Mutating a minibinder against a Marinimicrobia anti-sigma regulatory factor

The site on this anti-sigma regulatory factor, from a Marinimicrobia bacterium, posed a mixed chemical problem. Its helices presented methionine, isoleucine and leucine side chains among acidic ones, so a binder had to cover a greasy surface without stranding carboxylates away from water or polar partners. All structures and changes in binding described here came from a computational model's assessment of predicted interfaces, not from measurement.

Target sequence: MVSNNFPKGTEVDLKIPMVPDMELAAAKTAEAMAEYAHFSDDEIEEIKMAIIETCINAFEHSESMDRNVYITFHVDKKKMVVQIMDKGKGFVKKDVETPDIAKKIHAEYKRGWGMQLIESLMDEVDIQSGDDGTVVSLTKFI

Starting binder, 64 residues: SRPLRELVPLLSYMWGKFIEEGGPKPPSVEELDEVLEEIRKADLPEDIKQKGYKLINKMKRKAQ

Here is the predicted structure of the unmutated complex.
């Protein structure tokens, strides 16, 4: 008999419009949850900065039709994971389309800027992009 | 407390500059020293500058 060995953690879902300053709501939510999980003050500031940068990138570059960012915060005994999702244009996932190479390179290059800063702030960063949007997953270990 | 959102745009600008000049790769120690100087020069509250210095010096240690 096989059982799931991972305990359920605490989850919060947030939906924010792509409007200036709404990223601060996400940052405050993360702060509260990171305090609950006993992250250090420095780690909390790093998490907040990463979320702010990710949201601002989405606000400025997403071609989302619904103009919302969807955020899931998960914290357990070992880590905090924040998933930041938008329905923007994004990059195609493993898609082998014959691309407009200049636009593809530019979009990926901008994501590379945000990713490198965010990678300096978080322990793991994953970006999944496709026609249906982009998901940025940010992980900080306790 | 004063939000970190004043610091984040400076960092984002600096990372963007580094990528345009040298491509998508982690900043060098020399580039991180540039960030420290830009933080020092910026019209930012001292407590925010100190948070920036702490972050950049942490990154410099990881880069070594």
């Amino acid at each position: 008999m096989v059982s799931n060995n991972f305990p359920k953690g605490t989850e919060v879902d947030l939906k924010i419009p792509m409007v200036p300053d709404m990223e601060l709501a996400a940052a405050k939510t993360a702060e509260a949850m990171a305090e609950y999980a006993h992250f250090s003050d420095d780690e909390i500031e790093e998490i907040k900065m990463a979320i702010i940068e990710t949201c601002i990138n989405a606000f400025e570059h997403s071609e989302s039709m619904d103009r919302n960012v969807y955020i899931t915060f998960h914290v357990d005994k070992k880590k905090m994971v924040v998933q930041i999702m938008d329905k923007g244009k994004g990059f195609v996932k493993k898609d082998v389309e014959t691309p407009d190479i200049a636009k593809k390179i530019h979009a990926e290059y901008k994501r590379g800027w945000g990713m490198q800063l965010i990678e300096s702030l978080m322990d793991e960063v994953d970006i999944q992009s496709g026609d249906d949007g982009t998901v940025v997953s940010l992980t900080k270990f306790i | 407390s004063r939000p970190l959102r004043e610091l984040v745009p400076l960092l984002s600008y600096m990372w963007g500059k580094f990528i345009e000049e040298g491509g998508p790769k982690p900043p060098s120690v020399e580039e991180l020293d540039e960030v420290l100087e830009e933080i020092r020069k910026a019209d930012l509250p001292e407590d925010i500058k100190q948070k920036g210095y702490k972050l950049i010096n942490k990154m410099k240690r990881k880069a070594q």

The binder met the target through helix 1, helix 3 and a loop. Each design was made from the best one so far, called the parent, and compared with it.

Design 1. Three binder mutations came together: leucine 7 to phenylalanine, glycine 23 to methionine and methionine 59 to threonine. Leu7 in helix 1 and Gly23 in the loop had grazed target Met49 and Tyr109, respectively, while Met59 in helix 3 rested on target Ser120. Predicted binding was reduced. No reliable pose emerged to show which mutation was responsible.

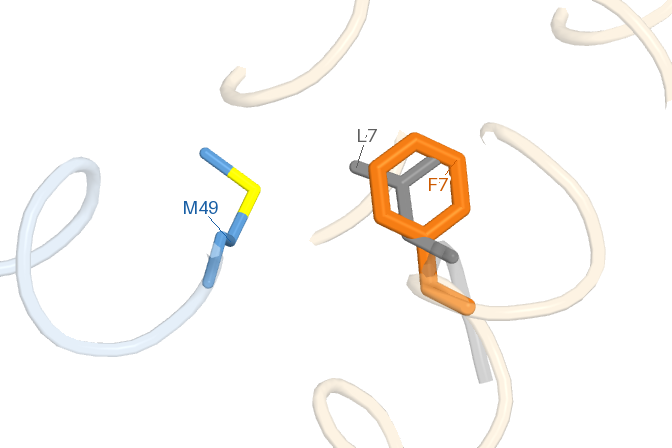
Leucine 7 to phenylalanine beside target Met49, with the old side chain gray, the new one orange and the target blue. Only one of the repeated predictions is pictured each time, with dashes for its possible hydrogen bonds; the discussion ignores those that don't recur across predictions.

Design 2. The only mutation was lysine 51 to serine in helix 3, where the lysine had lain against target Glu45 in a salt bridge. The modelled interaction got weaker. The new contacts were uncertain, but a short, neutral serine probably replaced neither the charge pairing nor the packing.

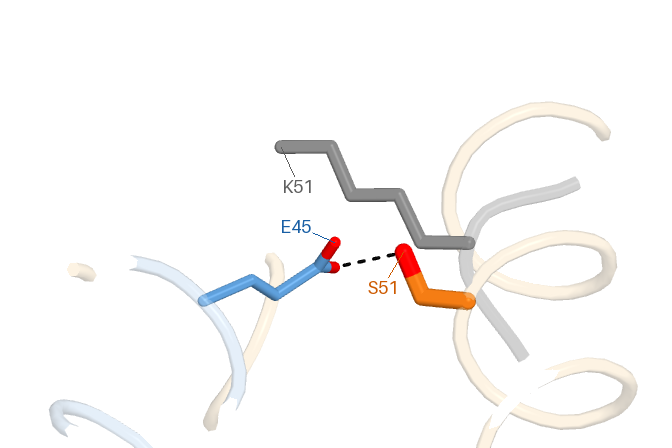
Lysine 51 to serine, with target Glu45.

Design 3. Helix 1 received leucine 4 to valine and glycine 16 to valine. Leu4 had leaned on target Met49, and Gly16 had brushed target Trp113. Predicted binding was greatly reduced, with no dependable pose. Shortening residue 4 may have cost packing, while enlarging residue 16 may have crowded the target.

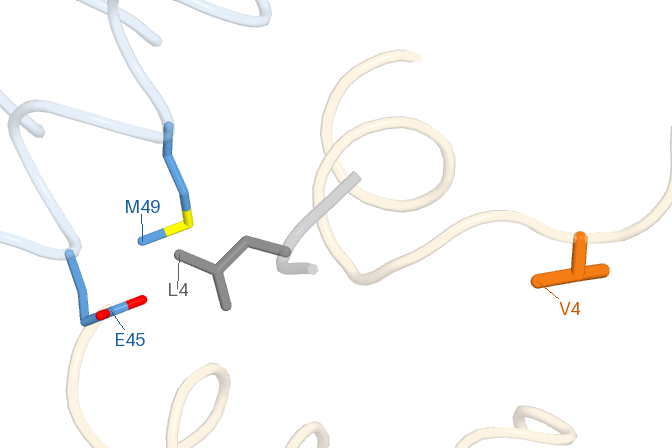
Leucine 4 to valine, overlaid on the parent's pose, with target Glu45 and Met49.

Design 4. This design combined proline 3 to methionine, isoleucine 19 to arginine and leucine 55 to isoleucine. In helix 1, Pro3 had no lasting contact and Ile19 lay against target Trp113 and Gln116. In helix 3, Leu55 touched target Glu46, Met49 and Leu121. The combination was expected to reduce affinity. Two packing sites had changed at once, and the uncertain structure could not separate their effects.

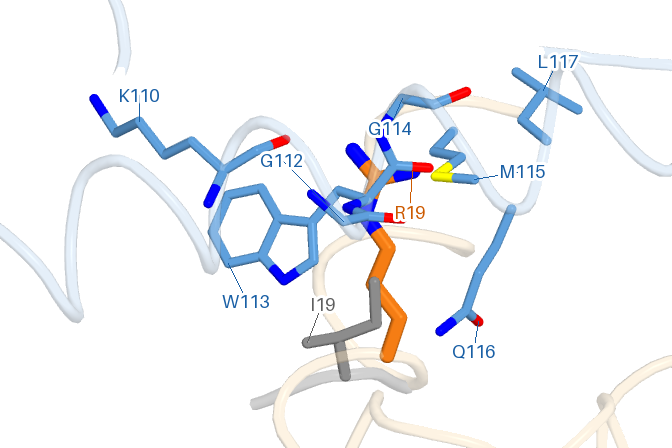
Isoleucine 19 to arginine on the parent's pose, near target Trp113, Gln116 and Leu117.

Design 5. The mutations were proline 3 to tryptophan, isoleucine 19 to tyrosine and lysine 58 to glutamine. Pro3 had lacked a steady partner, Ile19 had met target Trp113 and Gln116, and Lys58 in helix 3 had paired with target Glu46. A weaker modelled interaction followed. Added aromatic bulk or the missing salt bridge could have contributed, though no trustworthy pose was available.

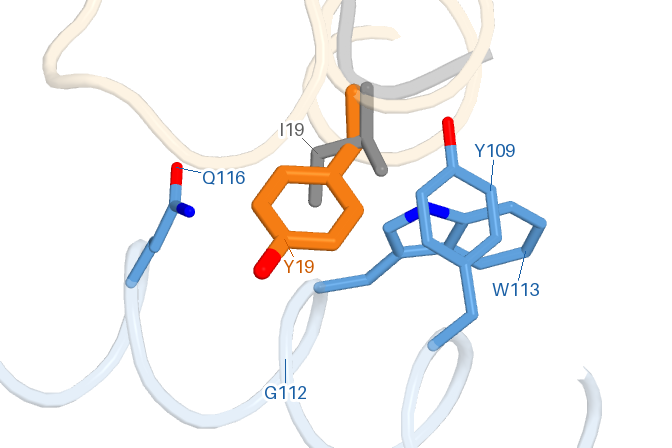
Isoleucine 19 to tyrosine on the parent's pose, near target Tyr109, Trp113 and Gln116.

Design 6. In the loop, lysine 25 to tyrosine replaced a residue that had made a backbone hydrogen bond with target Gln116. Predicted binding was essentially unchanged. The tyrosine lay against target Gln116 and hydrogen-bonded to target Glu119, apparently an even trade, and it was not kept.

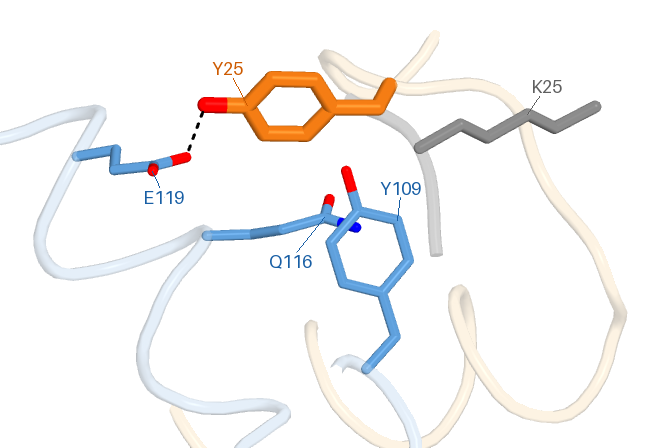
Lysine 25 to tyrosine, with target Tyr109, Gln116 and Glu119.

Design 7. Leucine 4 to isoleucine and serine 12 to threonine in helix 1 accompanied lysine 62 to alanine in helix 3. Leu4 had touched target Met49, Ser12 had hydrogen-bonded to target Glu53, and Lys62 had no regular contact. Predicted binding was reduced, and the pose was unresolved. Both helix 1 replacements branch next to the backbone, which may have disturbed the helix or its fit.

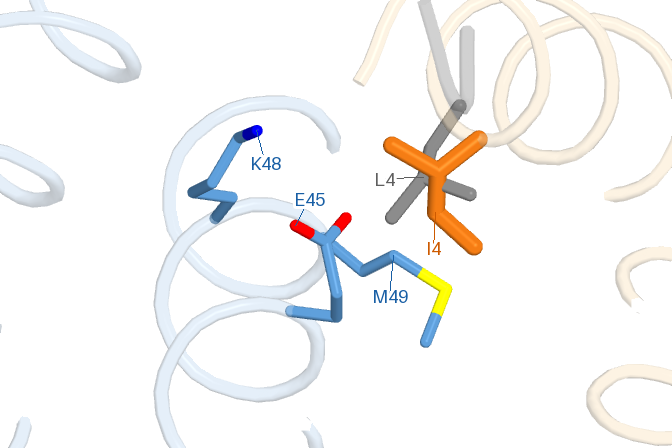
Leucine 4 to isoleucine, with target Glu45, Lys48 and Met49.

Design 8. The binder took lysine 25 to glutamine, lysine 58 to serine and methionine 59 to glutamine. The old residues had contacted target Gln116, Glu46 and Ser120, respectively. Expected affinity stayed about the same, and the parent was retained. Gln25 and Ser58 only skimmed the old partners, while Gln59 hydrogen-bonded to the backbone of target Ser120. Binder Trp15 also gained contact with Ser120, and binder Lys62 took over the salt bridge to target Glu46, plausibly offsetting the losses.

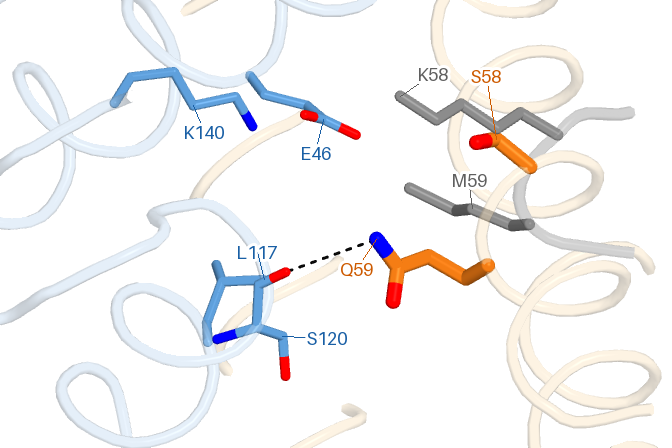
Methionine 59 to glutamine and lysine 58 to serine, with target Glu46, Leu117, Ser120 and Lys140.

Design 9. Valine 8 to isoleucine added one carbon to a helix 1 residue nestled among target Met49, Ile52 and Glu53. The modelled interaction weakened. The isoleucine could not be placed with confidence, but the result suggested that valine already filled the available space.

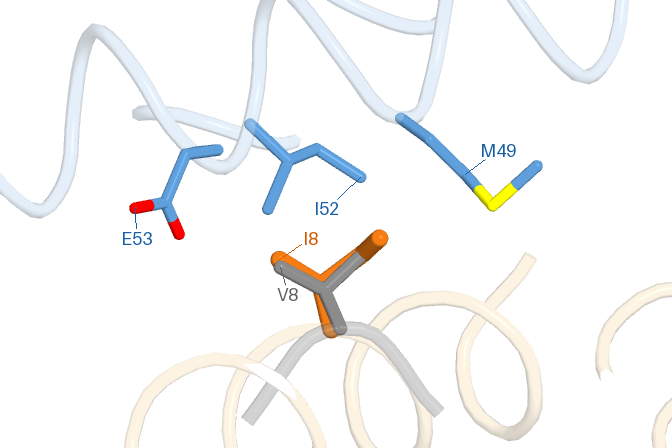
Valine 8 to isoleucine, with target Met49, Ile52 and Glu53.

Design 10. Leucine 7 to threonine, isoleucine 19 to leucine and glycine 23 to isoleucine were made together. Leu7 and Gly23 had lightly touched target Met49 and Tyr109, respectively, and Ile19 had rested on target Trp113 and Gln116. Predicted binding was sharply reduced. Without a credible pose, the contacts offered no explanation.

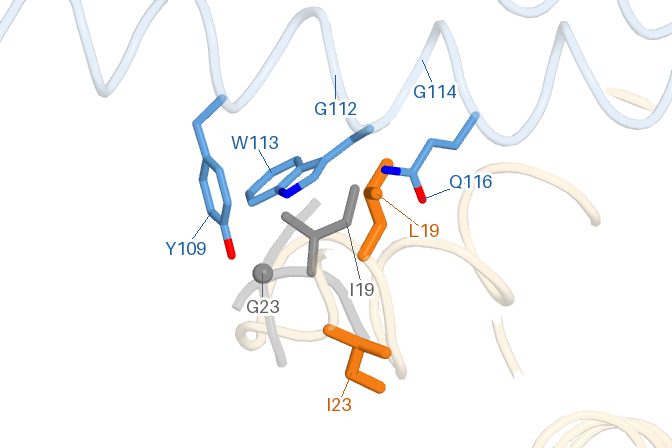
Isoleucine 19 to leucine and glycine 23 to isoleucine on the parent's pose, near target Tyr109, Trp113 and Gln116.

Design 11. Helix 1 carried leucine 11 to methionine and glutamate 20 to lysine. Leu11 had sat against target Leu117, and Glu20 against target Trp113. The pair was expected to reduce affinity. The geometry remained uncertain, leaving looser hydrophobic packing and the charge reversal as possible causes.

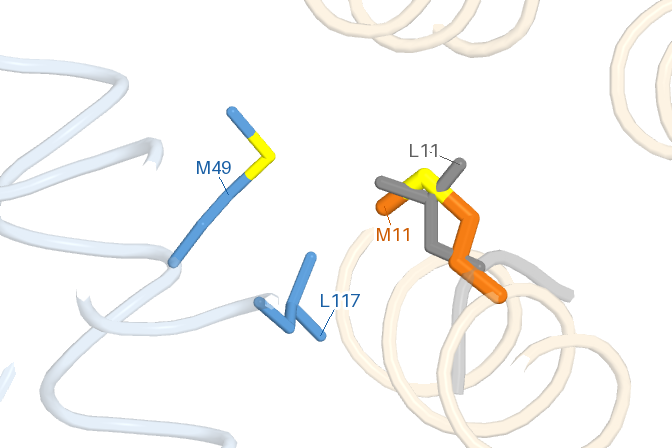
Leucine 11 to methionine, with target Met49 and Leu117.

Design 12. Isoleucine 19 to proline altered the helix 1 contact with target Trp113 and Gln116. Predicted binding was reduced, and no firm pose was found. Proline lacks the backbone amide hydrogen used in helical hydrogen bonds, so it may have distorted this part of the helix.

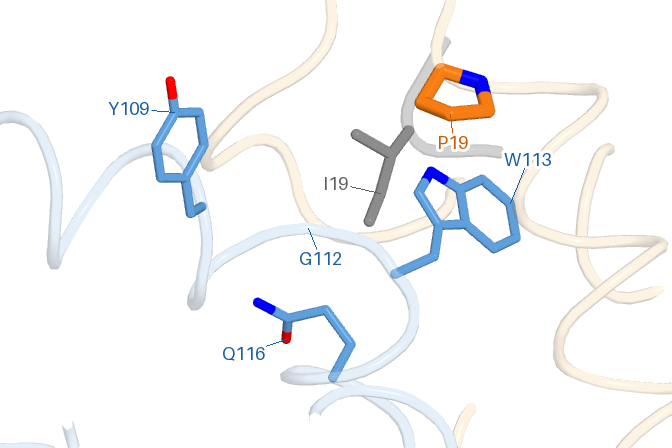
Isoleucine 19 to proline, with target Tyr109, Trp113 and Gln116.

Design 13. Two loop mutations, proline 24 to tyrosine and proline 27 to glutamine, joined lysine 58 to tyrosine. Pro24 had lain on target Tyr109, Pro27 had no stable contact, and Lys58 had paired with target Glu46. The modelled interaction became much weaker. A floppier loop and the lost charge pair were plausible reasons, though the complex was poorly defined.

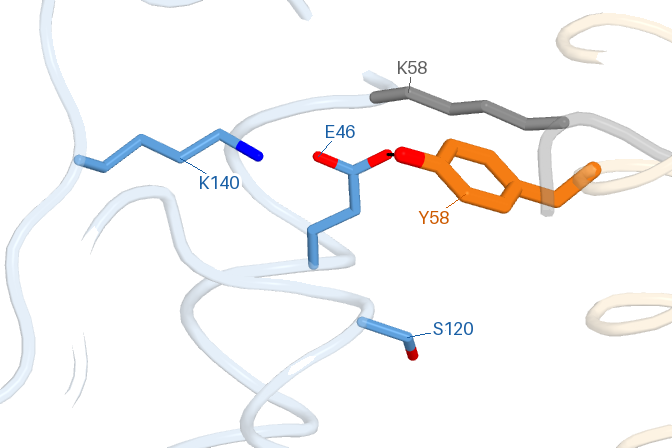
Lysine 58 to tyrosine, with target Glu46, Ser120 and Lys140.

Design 14. This design carried serine 12 to lysine, tryptophan 15 to valine and lysine 54 to arginine. In helix 1, Ser12 had hydrogen-bonded to target Glu53, and Trp15 had covered target Gln116 and Leu117. Lys54 in helix 3 had formed a salt bridge with target Asp42. Predicted binding was reduced, with no settled pose. Losing the small hydroxyl side chain or the aromatic ring may have mattered.

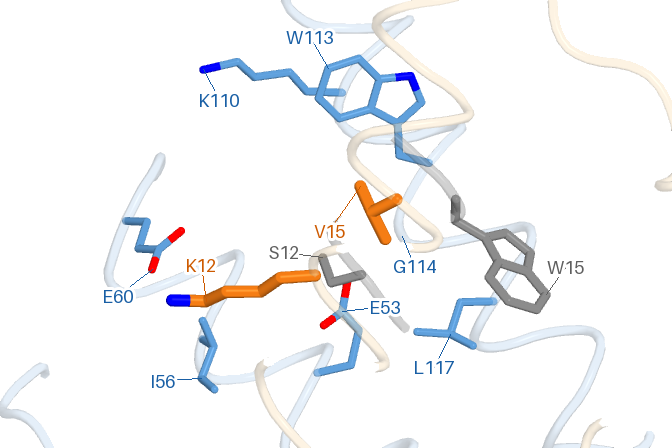
Tryptophan 15 to valine and serine 12 to lysine on the parent's pose, near target Glu53, Trp113 and Leu117.

Design 15. Leucine 55 to phenylalanine changed the helix 3 residue seated against target Glu46, Met49 and Leu121. Predicted binding was greatly improved, and this design became the parent. Phe55 kept those contacts and also reached target Leu117 and Ser120. The ring probably filled space between the target helices that leucine had left open, a reach that the isoleucine of design 4 would also have lacked.

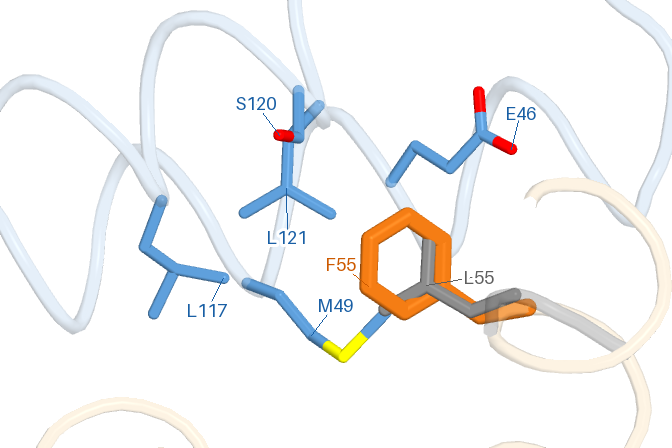
Leucine 55 to phenylalanine, with target Glu46, Met49, Leu117, Ser120 and Leu121.

Design 16. Serine 12 to proline replaced the helix 1 residue hydrogen-bonded to target Glu53. The mutation was expected to reduce affinity severely. Although no convincing pose emerged, proline lacks the hydroxyl and probably also bent the helix in the middle of its binding face.

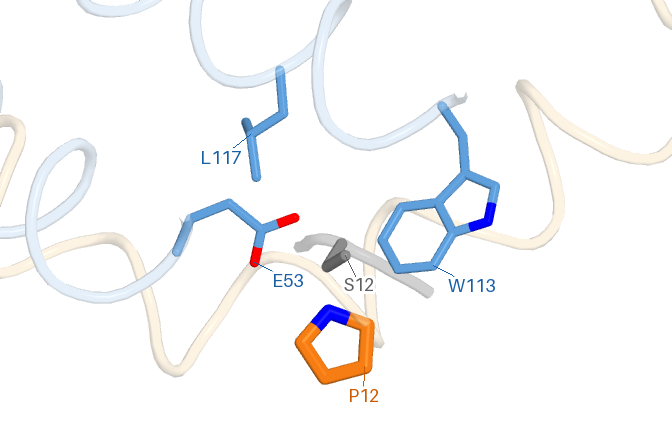
Serine 12 to proline on the parent's pose, with target Glu53, Trp113 and Leu117.

Design 17. Tryptophan 15 to phenylalanine, isoleucine 19 to glutamate and lysine 54 to arginine were combined. Trp15 had covered target Gln116 and Leu117, Ile19 had touched target Trp113 and Gln116, and Lys54 had paired with target Asp42. The modelled interaction got stronger, and all three were carried forward. Phe15 and Arg54 kept the same partners, while Glu19 lay against Gln116 alone. A polar residue may have suited that glutamine, but no single mutation could be credited.

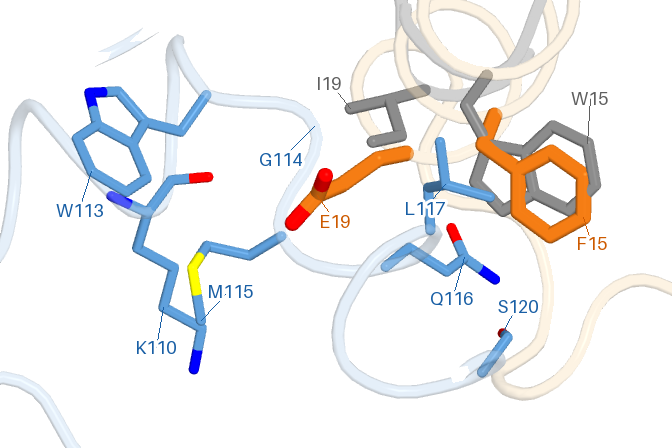
Tryptophan 15 to phenylalanine and isoleucine 19 to glutamate, near target Trp113, Gln116 and Leu117.

Design 18. Methionine 59 to asparagine shortened the helix 3 side chain resting on target Ser120. Predicted binding was about unchanged, so methionine stayed. Asn59 only grazed the serine, and binder Arg5 lost its packing against target Leu24, suggesting that neither contact contributed much.

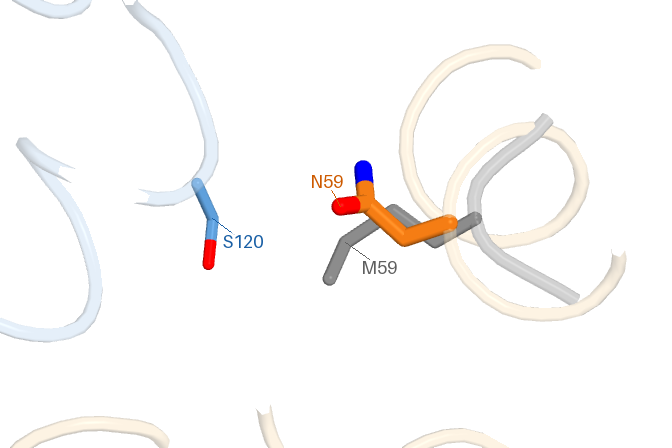
Methionine 59 to asparagine, with target Ser120.

Design 19. Proline 9 to methionine and methionine 14 to glutamine changed two helix 1 residues without persistent target contacts. The pair was expected to enhance affinity, and both were kept. Met9 just reached target Ile56, and Gln14 still had no steady partner. Binder Arg5 left target Leu24 and settled against target Ile52 and Ile56. Removing a proline may have let the helix sit better, although the mutations were not tested separately.

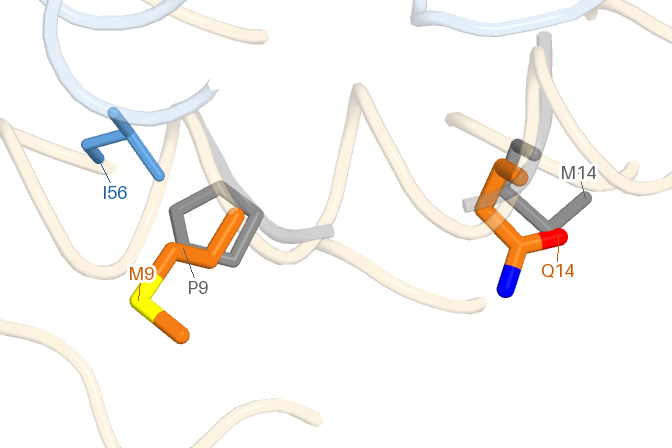
Proline 9 to methionine and methionine 14 to glutamine, with target Ile56.

Design 19 was the best overall, with a confidently modelled interface and predicted binding greatly improved over the start. It carried Met9, Gln14, Phe15, Glu19, Arg54 and Phe55.

Final binder: SRPLRELVMLLSYQFGKFEEEGGPKPPSVEELDEVLEEIRKADLPEDIKQKGYRFINKMKRKAQ

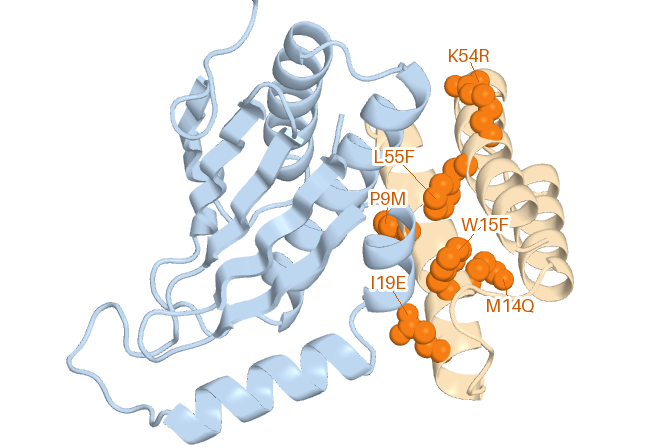
The final complex, with the target pale blue, the binder pale orange and side chains that differ from the start as orange spheres.

The predictions favored a closely fitted hydrophobic center over target Met49, Ile52, Leu117 and Leu121. The clearest preference was for phenylalanine at binder position 55, whereas position 8 did better with valine than with the larger isoleucine. Binder Leu4, Leu11 and an aromatic residue at 15 completed this surface, and Ser12 supplied a hydrogen bond to target Glu53, though evidence for these came mostly from combined mutations.

Around that center, the predictions favored positive partners for the target's acids. Binder Lys51 paired with Glu45, Arg54 with Asp42, Lys58 with Glu46, Arg2 with Asp21, and Arg5 with Asp21 and Glu23. Only Lys51 was tested alone, and it and Lys58 also lay near like charges, target Lys48 and Lys140. Binder Glu19 hydrogen-bonded to the backbone of target Gln116 in the final model, while positions 25 and 59 accepted polar replacements without predicted gain. The changes to avoid, on these predictions, were new prolines in helix 1, extra bulk at position 8 and removal of a salt bridge with no neighbor to take it over.